User: A tryptophan on one of the target's strands stands out at this site. The target is NusG, a transcription termination/antitermination protein from Coriobacteriia, possibly just one domain of it.

Target sequence: MWYVAQVQAGRESSTLEMCRRLVPPSVMEDCFMPEYEVMWKIRGEWRLVKRLLFPGYLFFVADDPEALHRELSKVPLPIRLLGNEENSFFPLTGKERDWFLSFMDGSHTVRMSEGVITGDKITVTRGPLMGFEGDIRKIDRHKRRAYLDVSLFGRTVPASVGLEIVRKSA

Starting minibinder: SEMEEIVEELIELYAEAKKNGDEELQRKIIEILYQHVDEFIEALKENPQFLAKYQSIVEEIEDRIEDYDEEIQKQQ

Folding the sequences together gives this model.
């Protein structure tokens, strides 16, 4: 099961490392920070950079959310497991998790996609956004970004990922 | 390195200038960071905690650096 926790923005990496050190592997199979790739062009040169997909959040792979919460409460940094208001701790649905798994690579990074625009229609020709064109709310060609609405706990959360439009036609 | 620390200080100063509505200082910082793009990239790569803390500001700075680069290219 995948669980999401809110952490202090700017301390994601240090909080992640502390969790890896203090939380037993029997409670937490994995924890990570999703990232995305984006490219920008300066003086004719393309440069690849990575950014956090969800600043202020960590993802946890665990079977027992109560045990996870108990161990995370021992970490001397703010960590708040998310859930619905009726249940203290709620995992991502199987559909939500599977979406992320199809979207991210093995390092939990969303790679840069490529696409074309014909009229008002976007077609992704390469990369993780292939087949997810209906989830794209907005494209900024100048900044090479696609803006998506992502489902977390049945709620819509905005996210941005890299998308290069290589051709646009009417 | 000392150049990497200067980049971080410039990013922090940009964030403060934005908070204060100081557009002239923001533009000057963009011009300086444009001249030192390689150090800008390297500083953020070597300090992921700083990058995470300032990610929205860094993304804005990157967008403005690219805009400035385009302006210079059009003048040539």
């Amino acid at each position: 099961m995948w669980y999401v926790a809110q952490v202090q923005a700017g301390r994601e990496s240090s909080t992640l490392e502390m969790c890896r050190r203090l939380v037993p592997p029997s409670v937490m199979e994995d924890c990570f920070m999703p990232e995305y790739e984006v490219m920008w062009k300066i003086r004719g040169e393309w440069r690849l950079v990575k950014r956090l997909l969800f600043p202020g959040y960590l993802f946890f792979v665990a079977d027992d959310p109560e045990a996870l919460h108990r161990e995370l409460s021992k970490v001397p940094l703010p960590i708040r497991l998310l859930g619905n208001e009726e249940n203290s701790f709620f995992p991502l649905t199987g559909k939500e998790r599977d979406w992320f798994l199809s979207f991210m690579d093995g390092s939990h990074t969303v790679r840069m996609s490529e696409g074309v625009i014909t009229g008002d229609k976007i077609t992704v020709t390469r990369g993780p956004l292939m087949g997810f064109e209906g989830d794209i709310r907005k494209i900024d060609r100048h900044k090479r970004r696609a803006y998506l609405d992502v489902s977390l706990f049945g709620r819509t959360v905005p996210a941005s990922v890299g998308l290069e439009i290589v051709r646009k036609s009417a | 390195s000392e150049m990497e620390e200067i980049v971080e200080e410039l990013i922090e100063l940009y964030a403060e200038a934005k908070k204060n509505g100081d557009e002239e200082l923001q533009r000057k910082i963009i011009e300086i960071l444009y001249q030192h793009v390689d150090e800008f990239i390297e500083a953020l790569k070597e300090n992921p905690q700083f990058l995470a803390k300032y990610q929205s500001i860094v993304e804005e700075i990157e967008d403005r650096i690219e805009d400035y680069d385009e302006e210079i290219q059009k003048q040539q």

How do changes to the binder affect its fit?

Model: All structures and binding effects here are computed rather than measured, so they may be mistaken. Each step modifies the best design so far, beginning with this one, which has no reliable placement on the target.

User: What does Y34D do in the binder's second helix?

Model: Tyr34 has no dependable contacts to lose. The change is predicted to be neutral, and the binder remains unplaced, so the starting design stays.

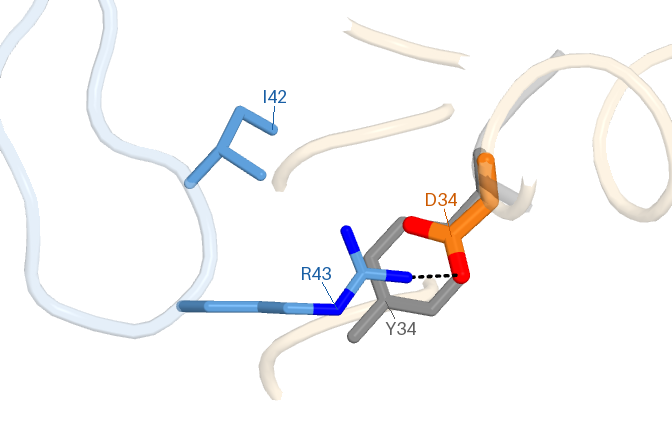
Y34D near target Ile42 and Arg43, with the old side chain gray, the new one orange and target residues blue. Only one of the repeated predictions is pictured each time, with dashes for its possible hydrogen bonds; the text follows the consensus of the predictions, so the two can differ.

User: And V58Q, in the fourth helix?

Model: Val58 likewise has no known partner. This comes out ahead in the prediction and becomes the best design so far. The binder now settles on the target, but Gln58 makes no lasting contact, so the contacts leave the gain unexplained.

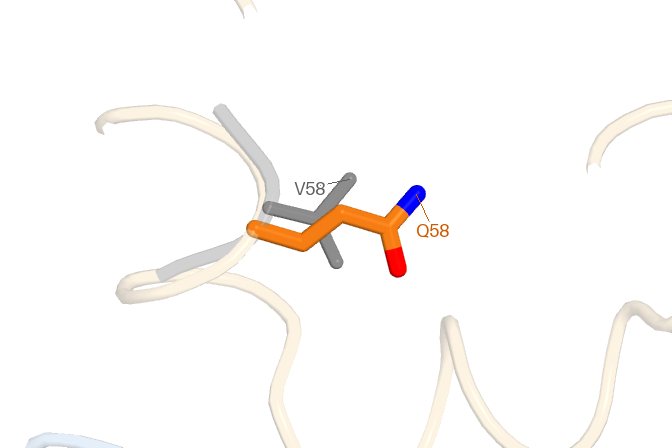
V58Q, with the old binder overlaid on the new pose and no target residue close enough to draw.

User: What about reversing a charge with D69K?

Model: Binder Asp69 rests against target Ile42 and hydrogen-bonds to the backbone of Arg43. The predicted loss is large, and the placement becomes uncertain. Lysine probably cannot accept that bond, and it brings positive charge toward an arginine.

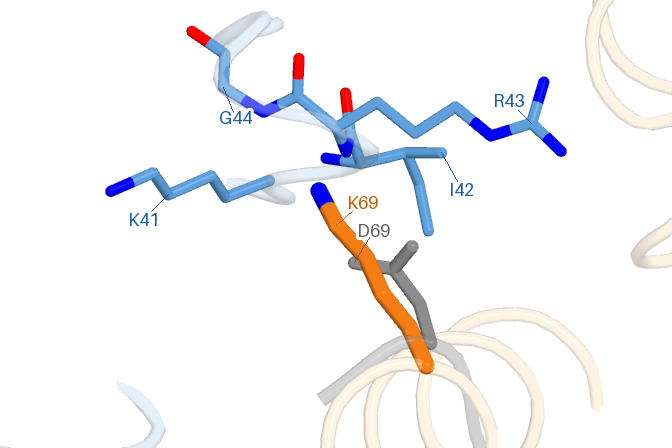
D69K overlaid on the earlier pose, beside target Lys41, Ile42 and Arg43.

User: How does D38E+I61A+I65Q fare?

Model: Binder Asp38 forms a salt bridge with target Arg43, Ile61 has no stable partner, and Ile65 lies against target Trp40. The set scores far below the best design so far, with no clear docking. Less nonpolar cover for the tryptophan may contribute, though the changes cannot be separated.

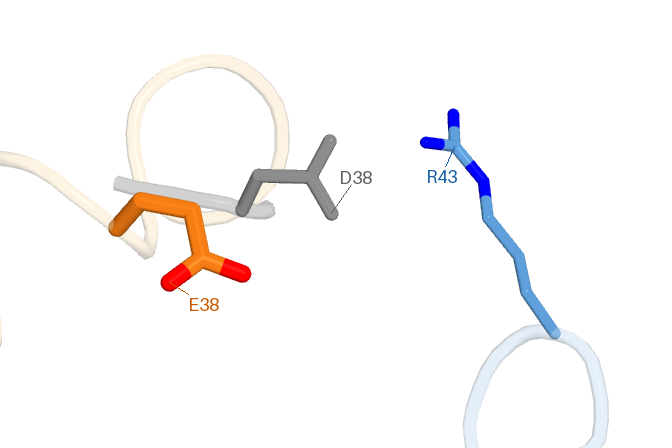
D38E overlaid on the earlier pose, beside target Arg43.

User: Next is A52Y+Q55W+E62I.

Model: Binder Ala52 makes a backbone hydrogen bond to target Ser13. Gln55, in a loop, bonds to target Ser13 and Glu35 and touches Leu52, while Glu62 contacts target Trp40 and pairs with Arg51. The calculation disfavors the set, and the pose is unresolved. Crowding by two large rings or the missing salt bridge could be responsible.

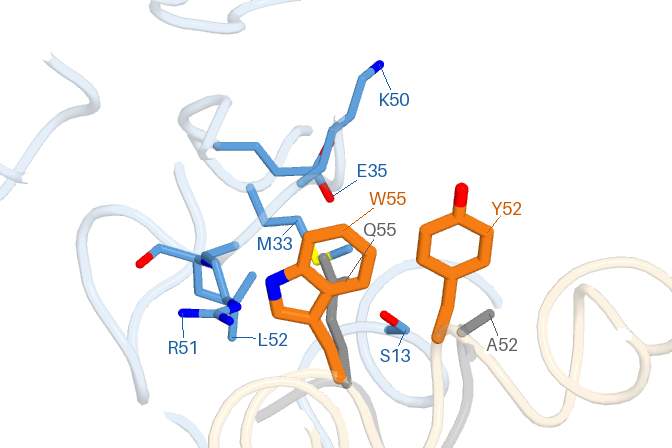
Q55W and A52Y overlaid on the earlier pose, near target Ser13, Glu35 and Leu52.

User: And A52K+D69L+E70F?

Model: Besides the Ala52 and Asp69 contacts, this involves binder Glu70, which touches and hydrogen-bonds to target His142. It comes out behind in the prediction, with no trustworthy placement. Removing two acids beside a basic surface is a plausible cause.

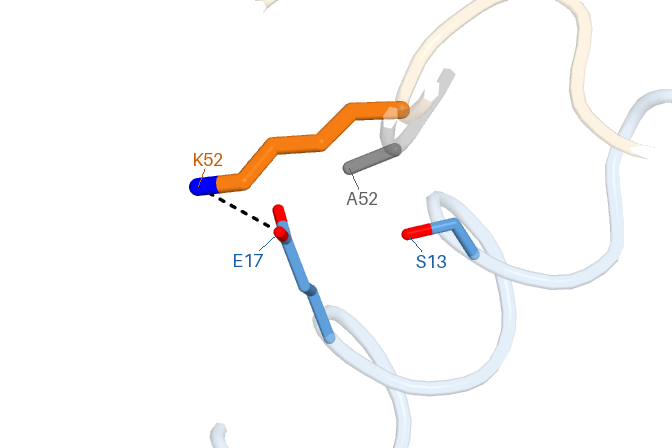
A52K near target Ser13 and Glu17.

User: Does a bigger ring matter in Y54W?

Model: Binder Tyr54, in the third helix, only grazes target Gly10. The calculation sees little difference, and the change is not kept. Trp54 finds no regular partner, suggesting that it sits outside the interface.

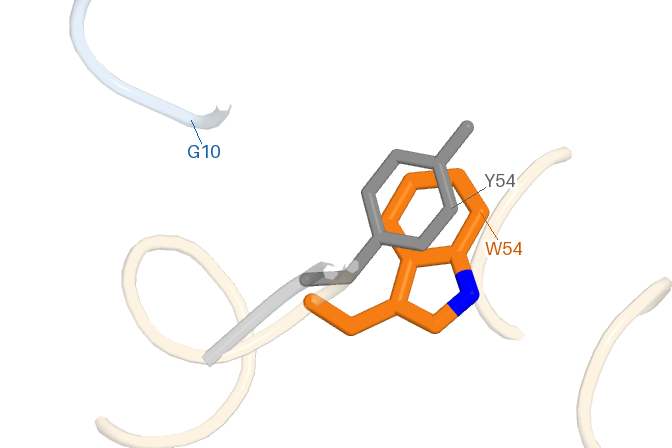
Y54W near target Gly10.

User: What happens with E66G?

Model: Binder Glu66 leans on target Trp40, bonds to the Lys41 backbone and pairs with Lys143 and Arg144. Glycine is predicted to be deleterious. It merely brushes Trp40, Lys41 and Ile42, and two hydrogen bonds elsewhere disappear. Lost contact or a looser helix could explain this.

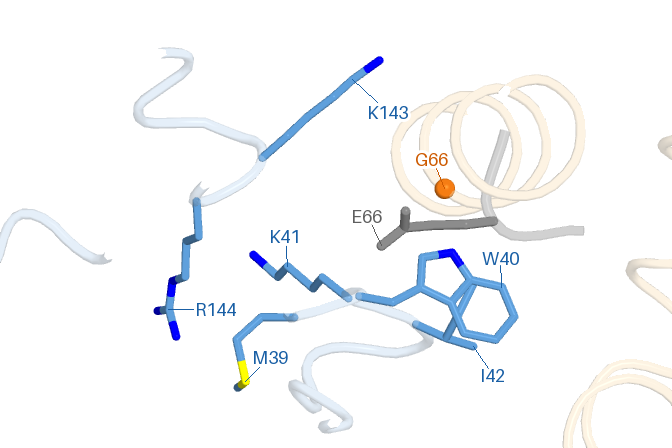
E66G among target Trp40, Lys41, Lys143 and Arg144.

User: What of F40E+L51V+D67P?

Model: Binder Phe40 touches target Trp40, Leu51 has no consistent partner, and Asp67 pairs with target Lys143. The set is strongly disfavored by the calculation and has no settled position. Losing an aromatic contact and putting proline in a helix are both suspects.

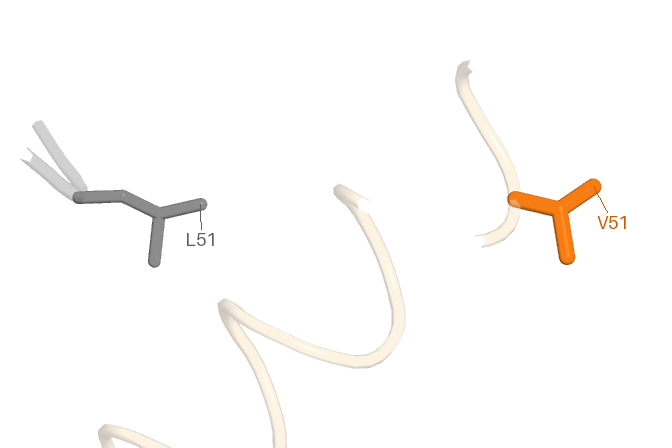
L51V overlaid on the earlier pose, with no target residue close enough to draw.

User: And D67Q alone?

Model: This removes the acid paired with target Lys143. It scores below the best design so far, and the docking becomes unclear. The salt bridge may help this arrangement, though that does not make it indispensable.

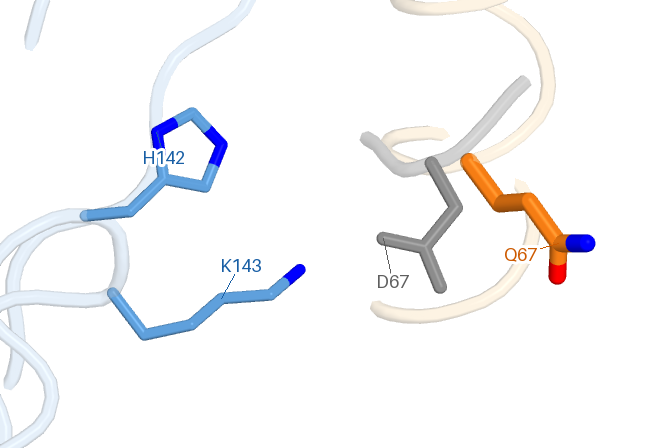
D67Q near target His142 and Lys143.

User: How about Y54H+E62P+D67Y?

Model: Binder Tyr54 is marginal, but Glu62 and Asp67 pair with target Arg51 and Lys143. The result is a predicted loss, without a dependable pose. Proline may distort the fourth helix just where it meets target Trp40.

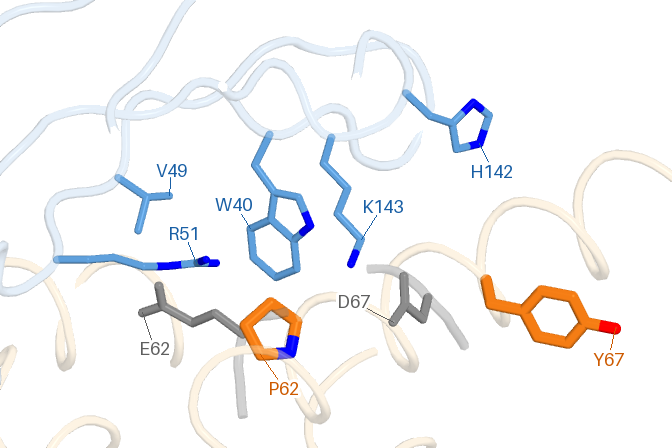
E62P and D67Y near target Trp40, Arg51 and Lys143.

User: What does F40A+E59K+D63G do?

Model: Binder Phe40 contacts target Trp40, Glu59 meets target Arg51 and the Leu52 backbone, and Asp63 links to target Arg51, Arg145 and Lys143. The set falls far behind in the prediction and cannot be placed reliably. It probably suffers from both lost packing and a poorer charge match.

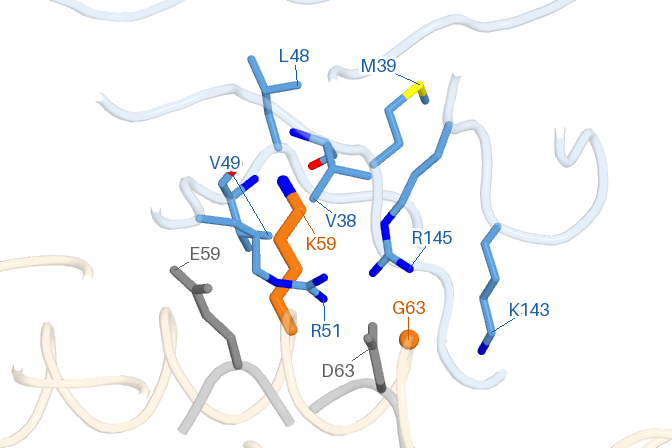
D63G and E59K overlaid on the earlier pose, near target Arg51, Lys143 and Arg145.

User: How does E66A compare?

Model: It also removes Glu66, with its tryptophan contact and salt bridges. Alanine is predicted to be neutral and is not adopted. It still touches target Trp40, although a few contacts elsewhere fade. The charge therefore seems dispensable, and glycine's problem is more likely flexibility or lost packing.

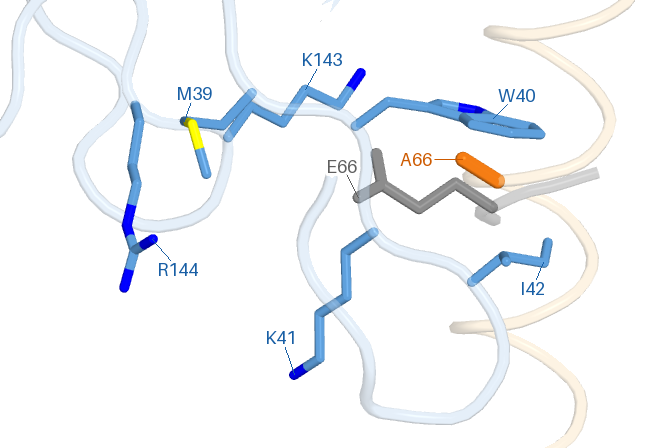
E66A among target Trp40, Lys41, Lys143 and Arg144.

User: And L51R+E66S+D67L?

Model: Binder Leu51 has no firm contact, while Glu66 and Asp67 both pair with target Lys143. Together the changes give a large predicted gain, making this the best design so far. Binder Arg51 forms a salt bridge with target Glu35 and lies against Lys50 despite their like charges. Ser66 hydrogen-bonds to target Trp40, and Leu67 has no steady partner, so the acid there is not essential.

The pose shifts, bringing binder Tyr34, Val37 and Asp38 to target Arg43, Trp40 and Arg47, respectively, while Ala52 and Gln55 give up some hydrogen bonds. The new contacts may outweigh those lost, but no single change can take the credit.

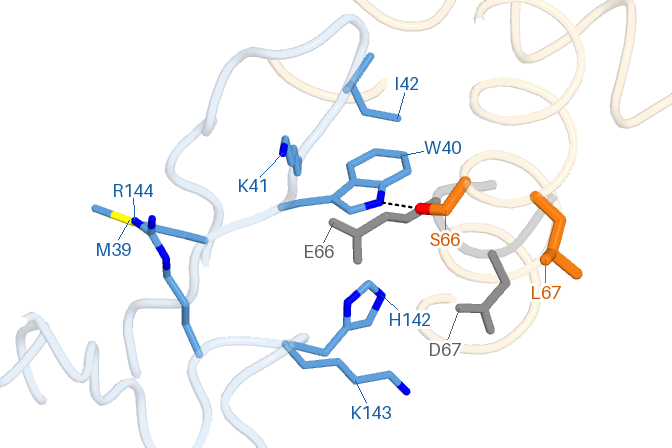
E66S and D67L near target Trp40, His142 and Lys143.

User: From there, what about L44Q+A52G+K74A?

Model: Binder Leu44 sits against target Val49, Ala52 nestles by target Glu12 and Leu52, and Lys74 is free. The calculation heavily disfavors the set. Gln44 bonds to target Arg51 instead, Gly52 makes only faint contact, and Ala74 stays free. Weaker nonpolar packing is a likely cause.

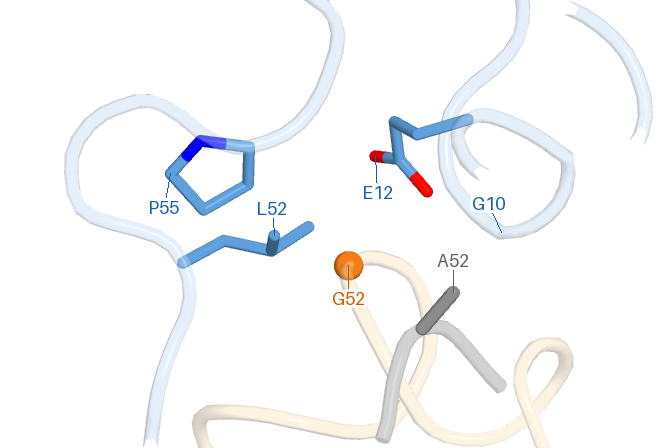
A52G near target Gly10, Glu12 and Leu52, with the old binder overlaid on the new pose.

User: And Q55M?

Model: Binder Gln55 touches target Leu52 and Pro55 and hydrogen-bonds to the Leu52 backbone. Methionine scores far below it. Both packing contacts survive, but the bond goes, as does binder Gln58's contact with target Arg51. The amide probably anchors this loop.

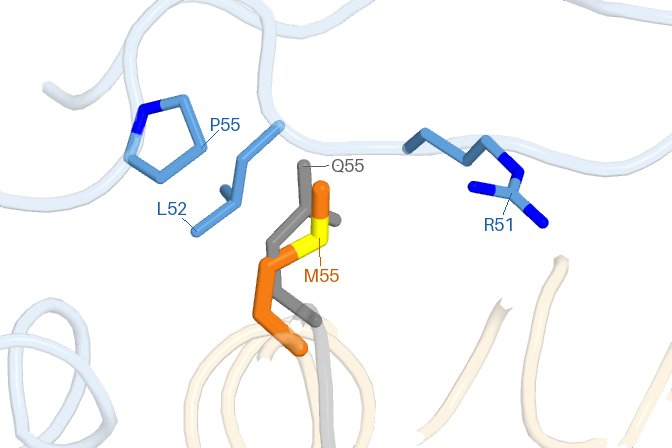
Q55M beside target Arg51, Leu52 and Pro55.

User: What about I41W+E59N+E62V?

Model: Binder Ile41 contacts target Trp40 and Arg47. Glu59 now pairs with target Lys143 and Arg145, and Glu62 touches Trp40 and pairs with Arg51. The set is predicted to be strongly deleterious. Trp41 keeps the same partners, Val62 still meets the target tryptophan, and Asn59 bonds to target Arg51. The vanished salt bridges may matter most, although the bulky ring could contribute.

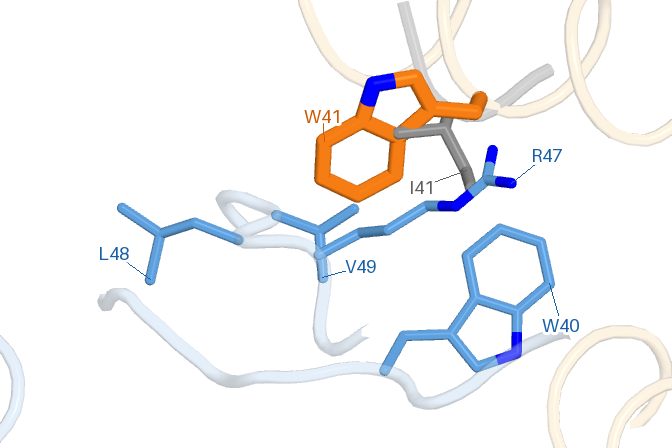
I41W near target Trp40, Arg47 and Val49.

User: Which design is best overall, and what does this target want?

Model: The best carries V58Q and L51R+E66S+D67L. It scores far above the start and has a confidently predicted interface.

Final sequence: SEMEEIVEELIELYAEAKKNGDEELQRKIIEILYQHVDEFIEALKENPQFRAKYQSIQEEIEDRISLYDEEIQKQQ

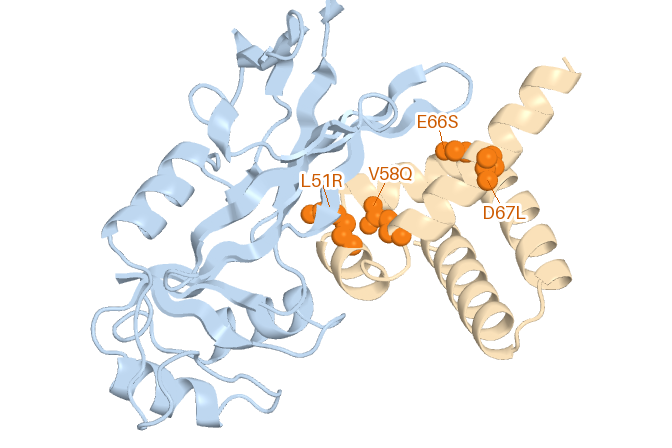
The final complex, with the target pale blue, the binder pale orange and side chains that differ from the start as orange spheres.

The predictions favor surrounding target Trp40 with nonpolar binder residues, Val37, Phe40, Ile41 and Ile65, plus a small serine at 66 that hydrogen-bonds to it. Leu44 and a compact Ala52 extend the packing.

Around that center, they favor acids at binder positions 38, 59, 62 and 63 facing the target's arginines and Lys143, and arginine at 51 facing target Glu35. Gln55 and Asp69 hold the target's backbone, and glutamine is preferred to valine at 58.

The clearest things to avoid are lysine at 69, methionine at 55 and glycine at 66. Combinations that add helical prolines, strip the nonpolar contacts or remove the acids at 59, 62 and 63 are also disfavored, though their individual effects remain uncertain.